# Substitutions in an antibody Fv designed against a DUF493 protein

The target was a DUF493 domain-containing protein from Flavobacteriales.

Target sequence (residues cited without a prefix): MQQNTKDETFYNRFHQQLLESNKWPCVYVFKFIIPSSDSNKGILLDLFENDKVEINVRASSNGKYTSISIVGKFESPEIIVHKHKQASKIPNIIQL

Starting Fv (heavy chain H:, light chain L:, each numbered sequentially): VH: EVKLVESGGGLVQPGGSLRLSCATSGFTSNRPSLAWVRQPPGKALEWLAFIEDYDEDTTTDYSASVKGRFTISRDNSQSILYLQMNTLRAEDSATYYCARLRRYLGGDNYWGQGTLVTVSA VL: QVLMTQTPLSLPVSLGDQASISCRSSQSLIDNIGDNLLEWYLQKPGQSPKLLIYKASNRASGVPDRFSGSGSGTDFTLKISRVEAEDLGVYYCFQTQSIPFTFGGGTKLEIK

Predicted starting complex, target first:
């Protein structure tokens, strides 16, 4: 109940910040840290498979975490918010 | 619009080799994940191979029925997917499709019209 | 390898009937984020397969709402609320949770 309302309020404010801070289309950098697993990586990268992006993947020194940077030119803040919302489904993801 | 066109099918003798091609166009992605699927006449669909190189690594996977004999590859500069088929057998006779398949999120899968391979003496 | 069992093998119907096709997998198709990696395809005679349903219950773009998918884990159902002539053909379920990816054996929807 309240968690869903708070989550929606966060994304609405994030959308507004993106709109006010940038002219669109613009280059945006996604940075993610996930617990290392082929499934987590696969789901995250699949989210961008229809976009023209540059992707950089790097495992932590002990292999427990995977850092993923995704850079592209995106048409609107709605696309950015959608990507962040979908990525948030991955357990223990950090979105920077 | 997205289009996939297979070519290279034909008649081949057992033990022979054949290379199938799939010309792709209309994708926004420069490296879409792609698969080969076959269908013997009157039989069910069979997934054969999958290629994904969305990040720096290329991942390929194969069904047990073709592993070691078939190789999926591609030339991203020409937007062409390949299936190299070696040591062909009568049971490899089928229509071969290339397909766009997203493993996890799905929803925008596309298929070519197929190319026929007949393996017979 | 995940076995995909479809029933029935053949489903004769009259136009306007409701139709129901079952697909059972030998192991769960649920991924790390709770989605069922199960798709439904229709292949009409002489044509390539066309995607109907992905993630067990989501209709692909352009698919009429008389098609619906349901189920979770290992048991899945495709329903057609009112069969039309363009719905005739062979239906396949397909899983992408486990490599190798596998199709069901197909269900032929045909006129009585």
């Amino acid at each position: 109940m309240q968690q869903n309302t708070k989550d929606e309020t966060f994304y609405n404010r994030f959308h507004q910040q993106l709109l006010e801070s940038n002219k669109w289309p613009c280059v945006y950098v996604f940075k993610f840290i996930i617990p290392s697993s082929d499934s987590n990586k696969g789901i995250l990268l699949d989210l961008f498979e229809n976009d023209k992006v540059e992707i950089n993947v790097r495992a932590s020194s002990n292999g427990k975490y995977t850092s993923i940077s995704i850079v592209g030119k995106f048409e609107s803040p709605e696309i950015i918010v959608h990507k962040h919302k979908q990525a948030s489904k991955i357990p223990n993801i950090i979105q920077l | 619009e997205v289009k996939l066109v297979e070519s290279g099918g034909g008649l081949v003798q057992p033990g022979g080799s054949l290379r199938l091609s799939c010309a792709t166009s209309g994708f926004t992605s420069n490296r879409p994940s792609l698969a080969w699927v076959r269908q013997p006449p009157g039989k069910a669909l069979e997934w054969l191979a999958f290629i994904e190189d969305y990040d720096e690594d290329t991942t390929t996977d194969y069904s047990a029925s073709v592993k070691g004999r078939f190789t999926i590859s591609r030339d991203n500069s020409q937007s062409i997917l390949y299936l190299q088929m070696n040591t062909l057998r009568a049971e490899d006779s089928a229509t071969y499709y290339c397909a766009r398949l997203r493993r996890y999120l799905g929803g925008d899968n596309y298929w070519g019209q197929g190319t026929l391979v007949t393996v017979s003496a | 390898q995940v076995l995909m069992t479809q029933t029935p093998l053949s489903l004769p119907v009259s136009l306007g009937d409701q139709a129901s096709i079952s697909c059972r997998s030998s192991q769960s198709l649920i991924d790390n984020i709770g989605d069922n990696l199960l798709e439904w395809y229709l292949q009409k005679p002489g044509q390539s397969p066309k995607l109907l349903i992905y993630k067990a219950s989501n209709r692909a773009s352009g698919v009429p709402d008389r098609f619906s998918g349901s189920g979770s884990g290992t048991d899945f159902t495709l329903k057609i609320s009112r069969v039309e002539a363009e719905d005739l053909g062979v239906y396949y379920c397909f899983q992408t949770q486990s490599i190798p990816f596998t199709f069901g054996g197909g269900t032929k929807l045909e006129i009585k």

All structures and outcomes described here were predicted computationally, and none was verified by measurement.

## H:Ser29Arg

The prediction for H:Ser29Arg was better binding than the starting design. In CDR-H1, the serine had hydrogen-bonded to the backbone of Glu49, in a target loop. Arginine instead lay against Glu49 and formed a salt bridge with it, while H:Asp55 gained contact with Ile55. A long, positive side chain probably suited this acidic site. The variant became the reference, the design on which further substitutions were made and judged.

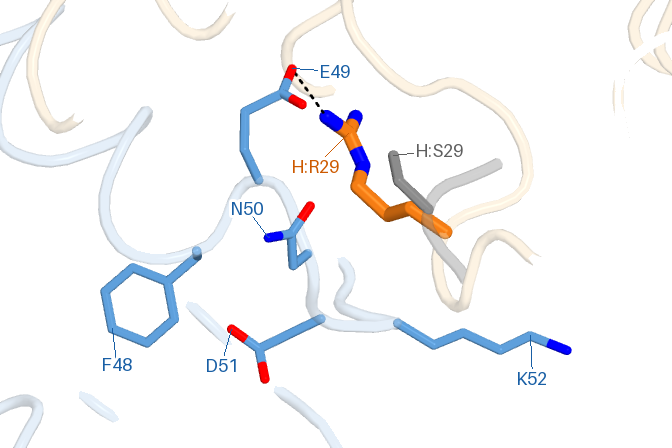
H:Ser29Arg, with the old side chain in gray, the new one in orange and target residues Phe48 to Lys52 in blue. In every panel, a dashed line is a polar contact in that particular model; the text goes by what most predictions agree on, which may be fewer bonds.

## H:Ser33His

Following H:Ser33His, the complex was predicted to be far more stable. This CDR-H1 position kept its backbone hydrogen bond to Glu49, but the serine's side-chain hydrogen bond gave way to packing against the same residue. The imidazole may have filled the space beside Glu49 better, although this modest exchange did not fully explain so large a gain. The substitution was carried forward.

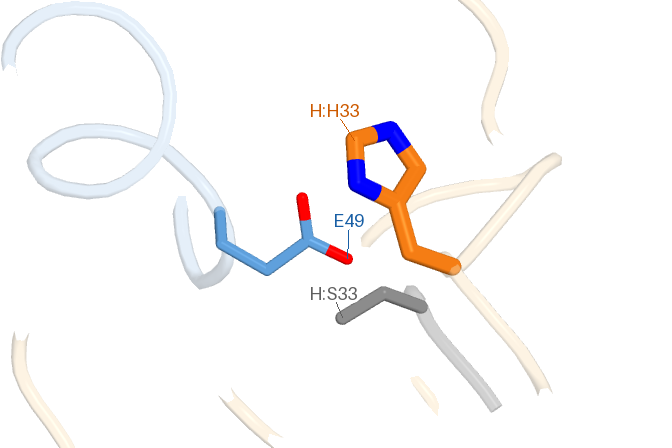
H:Ser33His beside target residue Glu49.

## H:Arg103Tyr

Set against the reference, H:Arg103Tyr was far inferior in predicted binding. The arginine, in CDR-H3, had only grazed Asp46, yet with tyrosine the Fv could not be placed reliably on the target. So slight a contact did not account for the loss. Arginine may have contributed longer-range attraction to Asp46 or helped to shape its own loop.

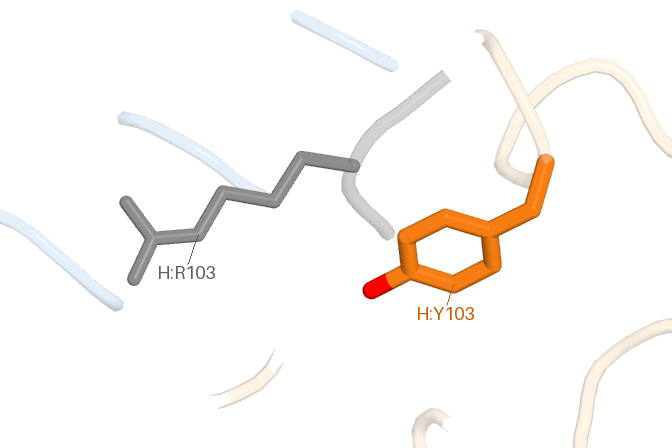
H:Arg103Tyr laid onto the reference pose, with no target residue close enough to be drawn.

## H:Leu105Ile

The H:Leu105Ile variant was expected to bind about as tightly as the reference. Like leucine, isoleucine at this CDR-H3 position rested against the helical residues Asp46 and Leu47 and made a backbone hydrogen bond to Asp46. H:Arg102 gained a hydrogen bond to the Leu47 backbone, without evident benefit. The two similarly sized hydrophobic residues appeared interchangeable, and leucine was retained.

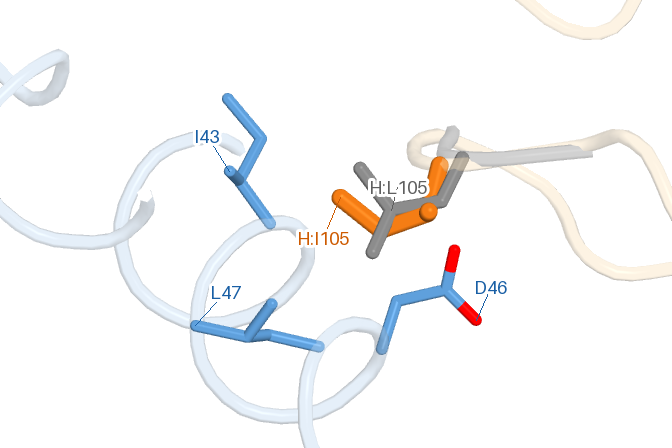
H:Leu105Ile with target residues Ile43, Asp46 and Leu47.

## H:Arg29Tyr

The model indicated that H:Arg29Tyr greatly weakened the interface. Arginine had supplied packing and a salt bridge to Glu49, whereas the tyrosine variant had no well-defined binding mode. Loss of charge was probably only part of the cause, since the starting design had engaged the target with a neutral serine here. The bulky, rigid ring may also have fitted poorly against the target loop.

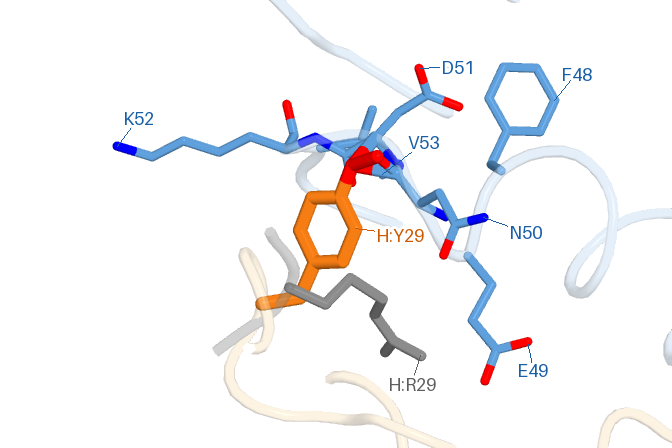
H:Arg29Tyr alongside target residues Phe48 to Val53.

## H:Asp108Asn

As a result of H:Asp108Asn, predicted affinity decreased. The CDR-H3 aspartate had hydrogen-bonded to Asn50, which asparagine scarcely reached. H:Arg29 also lost its salt bridge to Glu49, and H:Arg102 lost both its salt bridge to Asp46 and its hydrogen bond to that residue's backbone. New contact between H:Tyr104 and Ser39 did not compensate. These wider losses suggested that the carboxylate helped to hold the binding loops in position.

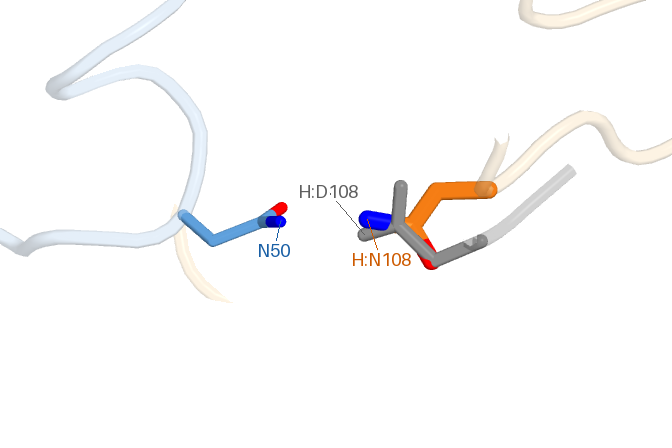
H:Asp108Asn beside target residue Asn50.

## L:Asp31Val

For L:Asp31Val, the computed outcome was much worse. The CDR-L1 aspartate had made only marginal contact with Ile43. Although valine offered a hydrophobic partner for that residue, no dependable arrangement of the complex emerged. The contacts left this unexplained, but a β-branched, nonpolar residue may have disturbed the loop that presented L:Asn32 and L:Ile33 to the target.

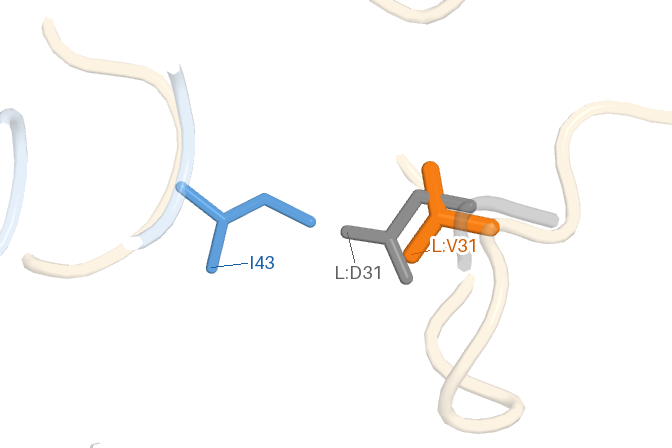
L:Asp31Val laid onto the reference pose, near target residue Ile43.

## H:Asp55Tyr

After H:Asp55Tyr, the modelled complex was about as stable as before. In the reference, this CDR-H2 aspartate lay along a target strand, touching Asn56 and hydrogen-bonding to the Val57 backbone. Tyrosine exchanged those interactions for packing against Ile55. The new nonpolar contact plausibly offset the lost polar one, and the substitution was not kept.

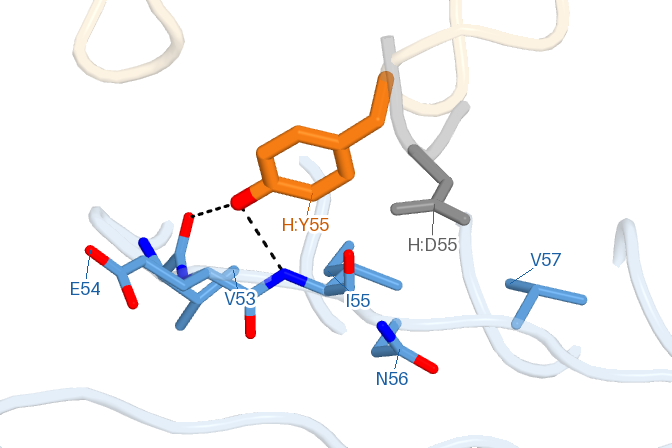
H:Asp55Tyr alongside target residues Val53 to Val57.

## H:Tyr54Pro

Compared with the reference, H:Tyr54Pro showed markedly inferior predicted binding. Proline preserved this CDR-H2 position's contact with Leu45, and H:Tyr104 gained contact with Ser39, so the contacts alone gave no reason for the decline. Proline restricts the backbone, lacks an amide hydrogen and offers much less surface than tyrosine, any of which could have mattered.

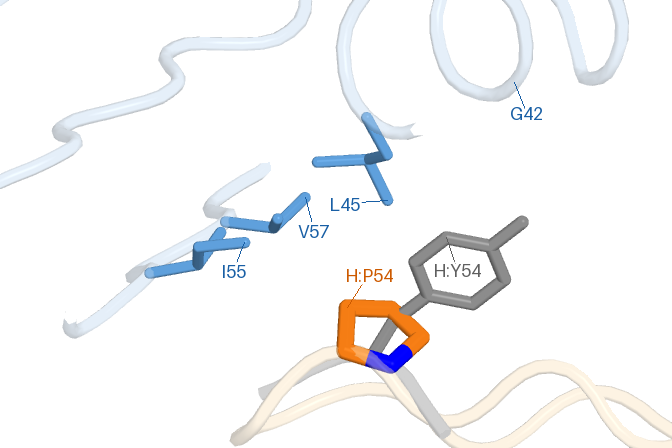
H:Tyr54Pro with target residues Gly42, Leu45, Ile55 and Val57.

## H:Arg103Lys

The H:Arg103Lys variant was predicted to bind less tightly than the reference. Arginine had brushed Asp46, while lysine made no persistent contact with the target. The penalty was smaller than with tyrosine, which suggested that positive charge helped but that the reach or hydrogen-bonding geometry of the guanidinium group also counted.

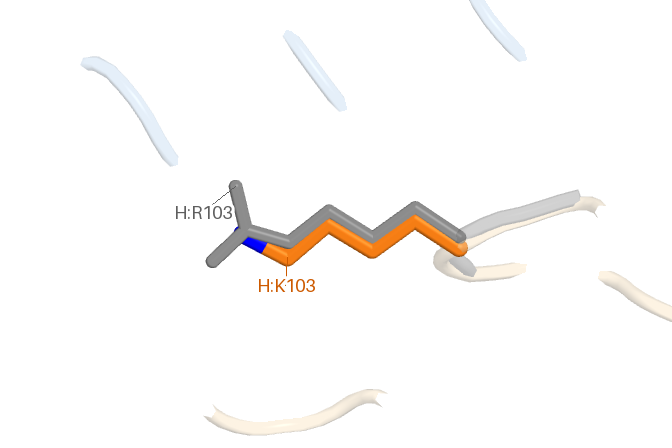
H:Arg103Lys, with no target residue near enough to be shown.

## H:Asp55Thr

According to the model, H:Asp55Thr strengthened the interface. The aspartate's contacts with Asn56 and Val57 were replaced by hydrogen bonds to Glu54 and to the Ile55 backbone, which threonine engaged through both its main chain and its side chain. Threonine favors extended conformations and may have encouraged pairing with the target strand. Removing a negative charge near Glu54 was unlikely to be the whole explanation, because neutral tyrosine had brought no gain. This variant became the reference.

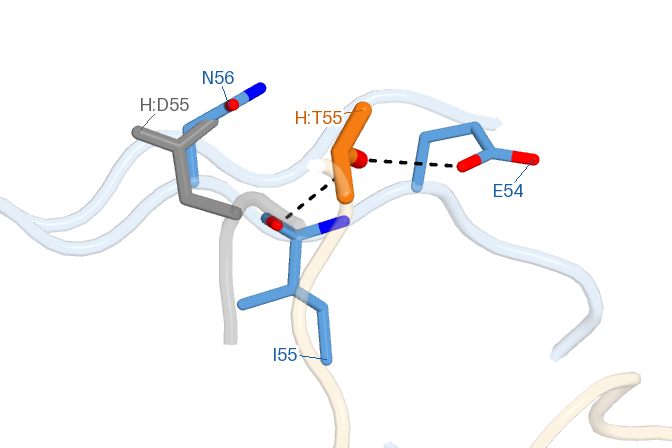
H:Asp55Thr with target residues Glu54, Ile55 and Asn56, the earlier binder laid onto the new pose.

## H:Tyr54Phe

With H:Tyr54Phe, computed affinity fell. In the updated reference, the tyrosine hydrogen-bonded to Lys41 and nestled against Leu45, Ile55 and Val57. Phenylalanine kept Leu45 and Ile55 and touched Glu49, but lost Lys41 and Val57. The neighboring H:Thr55 also lost its side-chain hydrogen bond to the Ile55 backbone. The tyrosine hydroxyl thus appeared to anchor the ring in a position that served both residues.

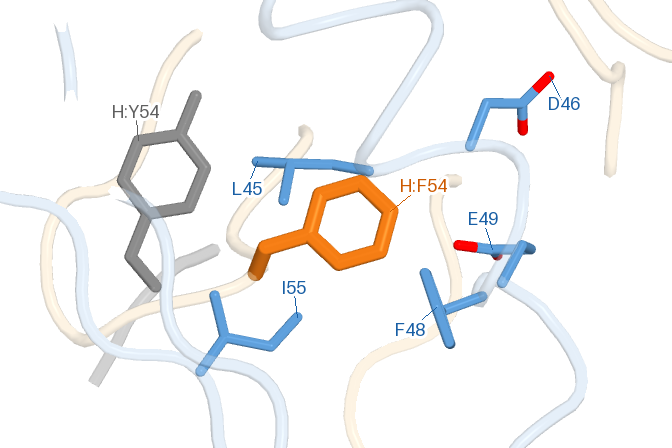
H:Tyr54Phe with target residues including Leu45, Glu49 and Ile55, the earlier binder laid onto the new pose.

## H:Arg100Leu

The prediction for H:Arg100Leu was far worse binding. This CDR-H3 arginine had lain against Glu49, formed a salt bridge with it and hydrogen-bonded to Asn50. With leucine, the placement of the Fv became uncertain, probably because a shorter, nonpolar side chain could replace neither polar interaction.

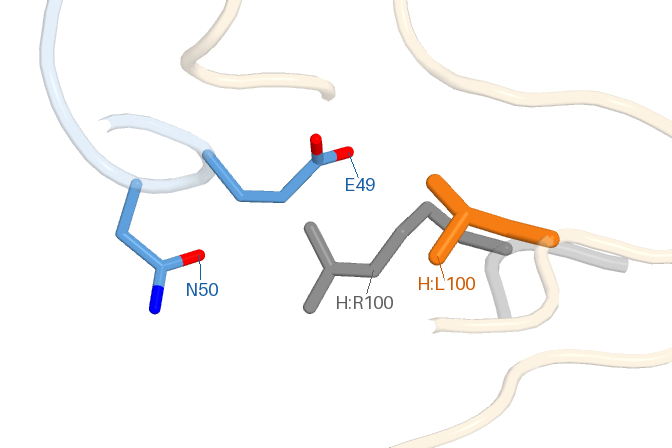
H:Arg100Leu beside target residues Glu49 and Asn50.

## H:Gly106His

Following H:Gly106His, the complex was expected to be much less stable. The CDR-H3 glycine had been only just in contact with Asp46, and the histidine variant yielded no trustworthy complex to inspect. Glycine may have permitted a tight loop conformation, or occupied a space too small for a ring.

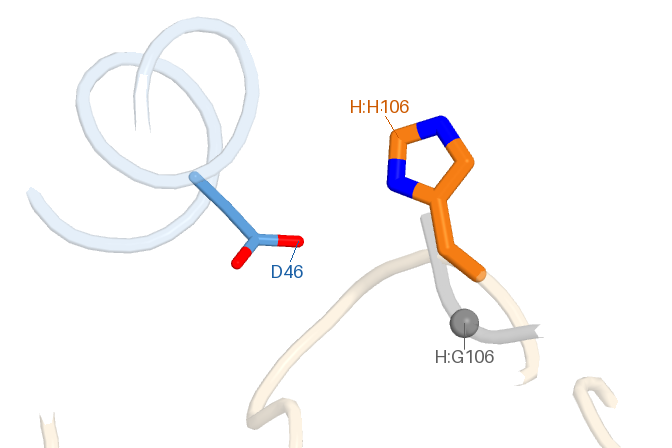
H:Gly106His near target residue Asp46.

## H:Arg102Tyr

Against the reference, the modelled binding of H:Arg102Tyr was greatly inferior. The CDR-H3 arginine had contacted both Asp46 and Glu49, forming a salt bridge with Asp46 and a hydrogen bond to its backbone. The tyrosine variant could not be positioned with confidence. A neutral aromatic ring was presumably a poor match for this acidic patch.

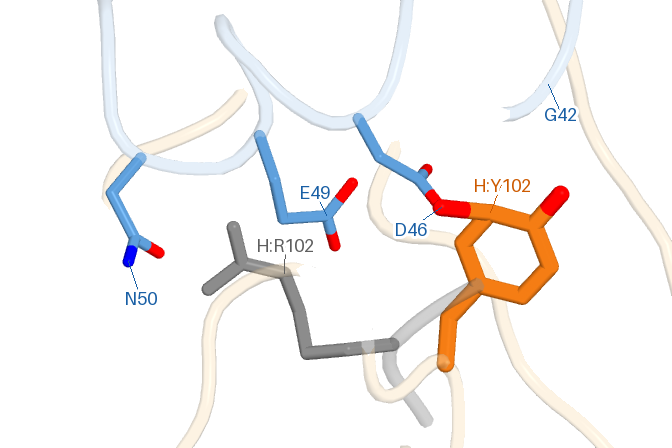
H:Arg102Tyr with target residues Gly42, Asp46, Glu49 and Asn50.

## H:Ser29Arg, H:Ser33His and H:Asp55Thr combined

The best design carried these three substitutions and was predicted to bind far better than the starting Fv, with a confidently modelled interface.

Final sequence: VH: EVKLVESGGGLVQPGGSLRLSCATSGFTRNRPHLAWVRQPPGKALEWLAFIEDYTEDTTTDYSASVKGRFTISRDNSQSILYLQMNTLRAEDSATYYCARLRRYLGGDNYWGQGTLVTVSA VL: QVLMTQTPLSLPVSLGDQASISCRSSQSLIDNIGDNLLEWYLQKPGQSPKLLIYKASNRASGVPDRFSGSGSGTDFTLKISRVEAEDLGVYYCFQTQSIPFTFGGGTKLEIK

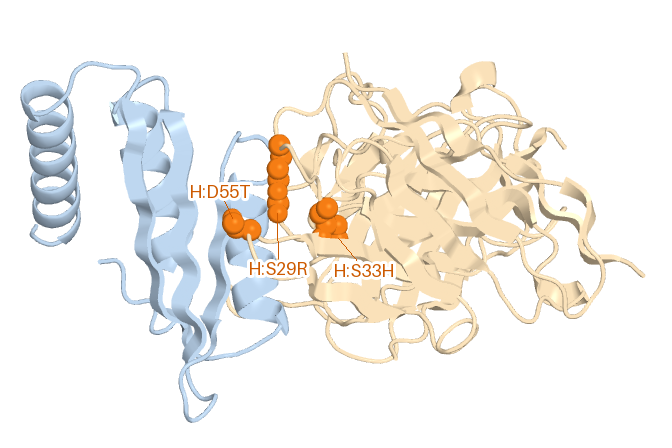
The whole final complex, with the target in pale blue, the binder in pale orange and the side chains that differ from the start as orange spheres.

The predictions favored a binder that met Asp46, Glu49 and Asn50 with positive charge and hydrogen bonds. Arginines at H:29, H:100 and H:102 supplied the salt bridges, supported by histidine at H:33 and by aspartate at H:108, opposite Asn50. The backbone of H:103 to H:105 also held Asp46. Arginine was preferred at H:103, whereas either leucine or isoleucine served at H:105.

Around this polar center, the model favored tyrosine at H:54, with its ring on Leu45, Ile55 and Val57 and its hydroxyl toward Lys41, and threonine at H:55 to pair with the target strand. H:Tyr104 and L:Ile33 covered hydrophobic surface around Ile43, although neither was varied.

The predictions argued against replacing the interface arginines with aromatic or aliphatic residues, and against proline at H:54, bulk at H:Gly106 or valine at L:Asp31. Even conservative substitutions at H:54, H:103 and H:108 lowered predicted binding, and slight contact with the target did not mean that a position was free to change.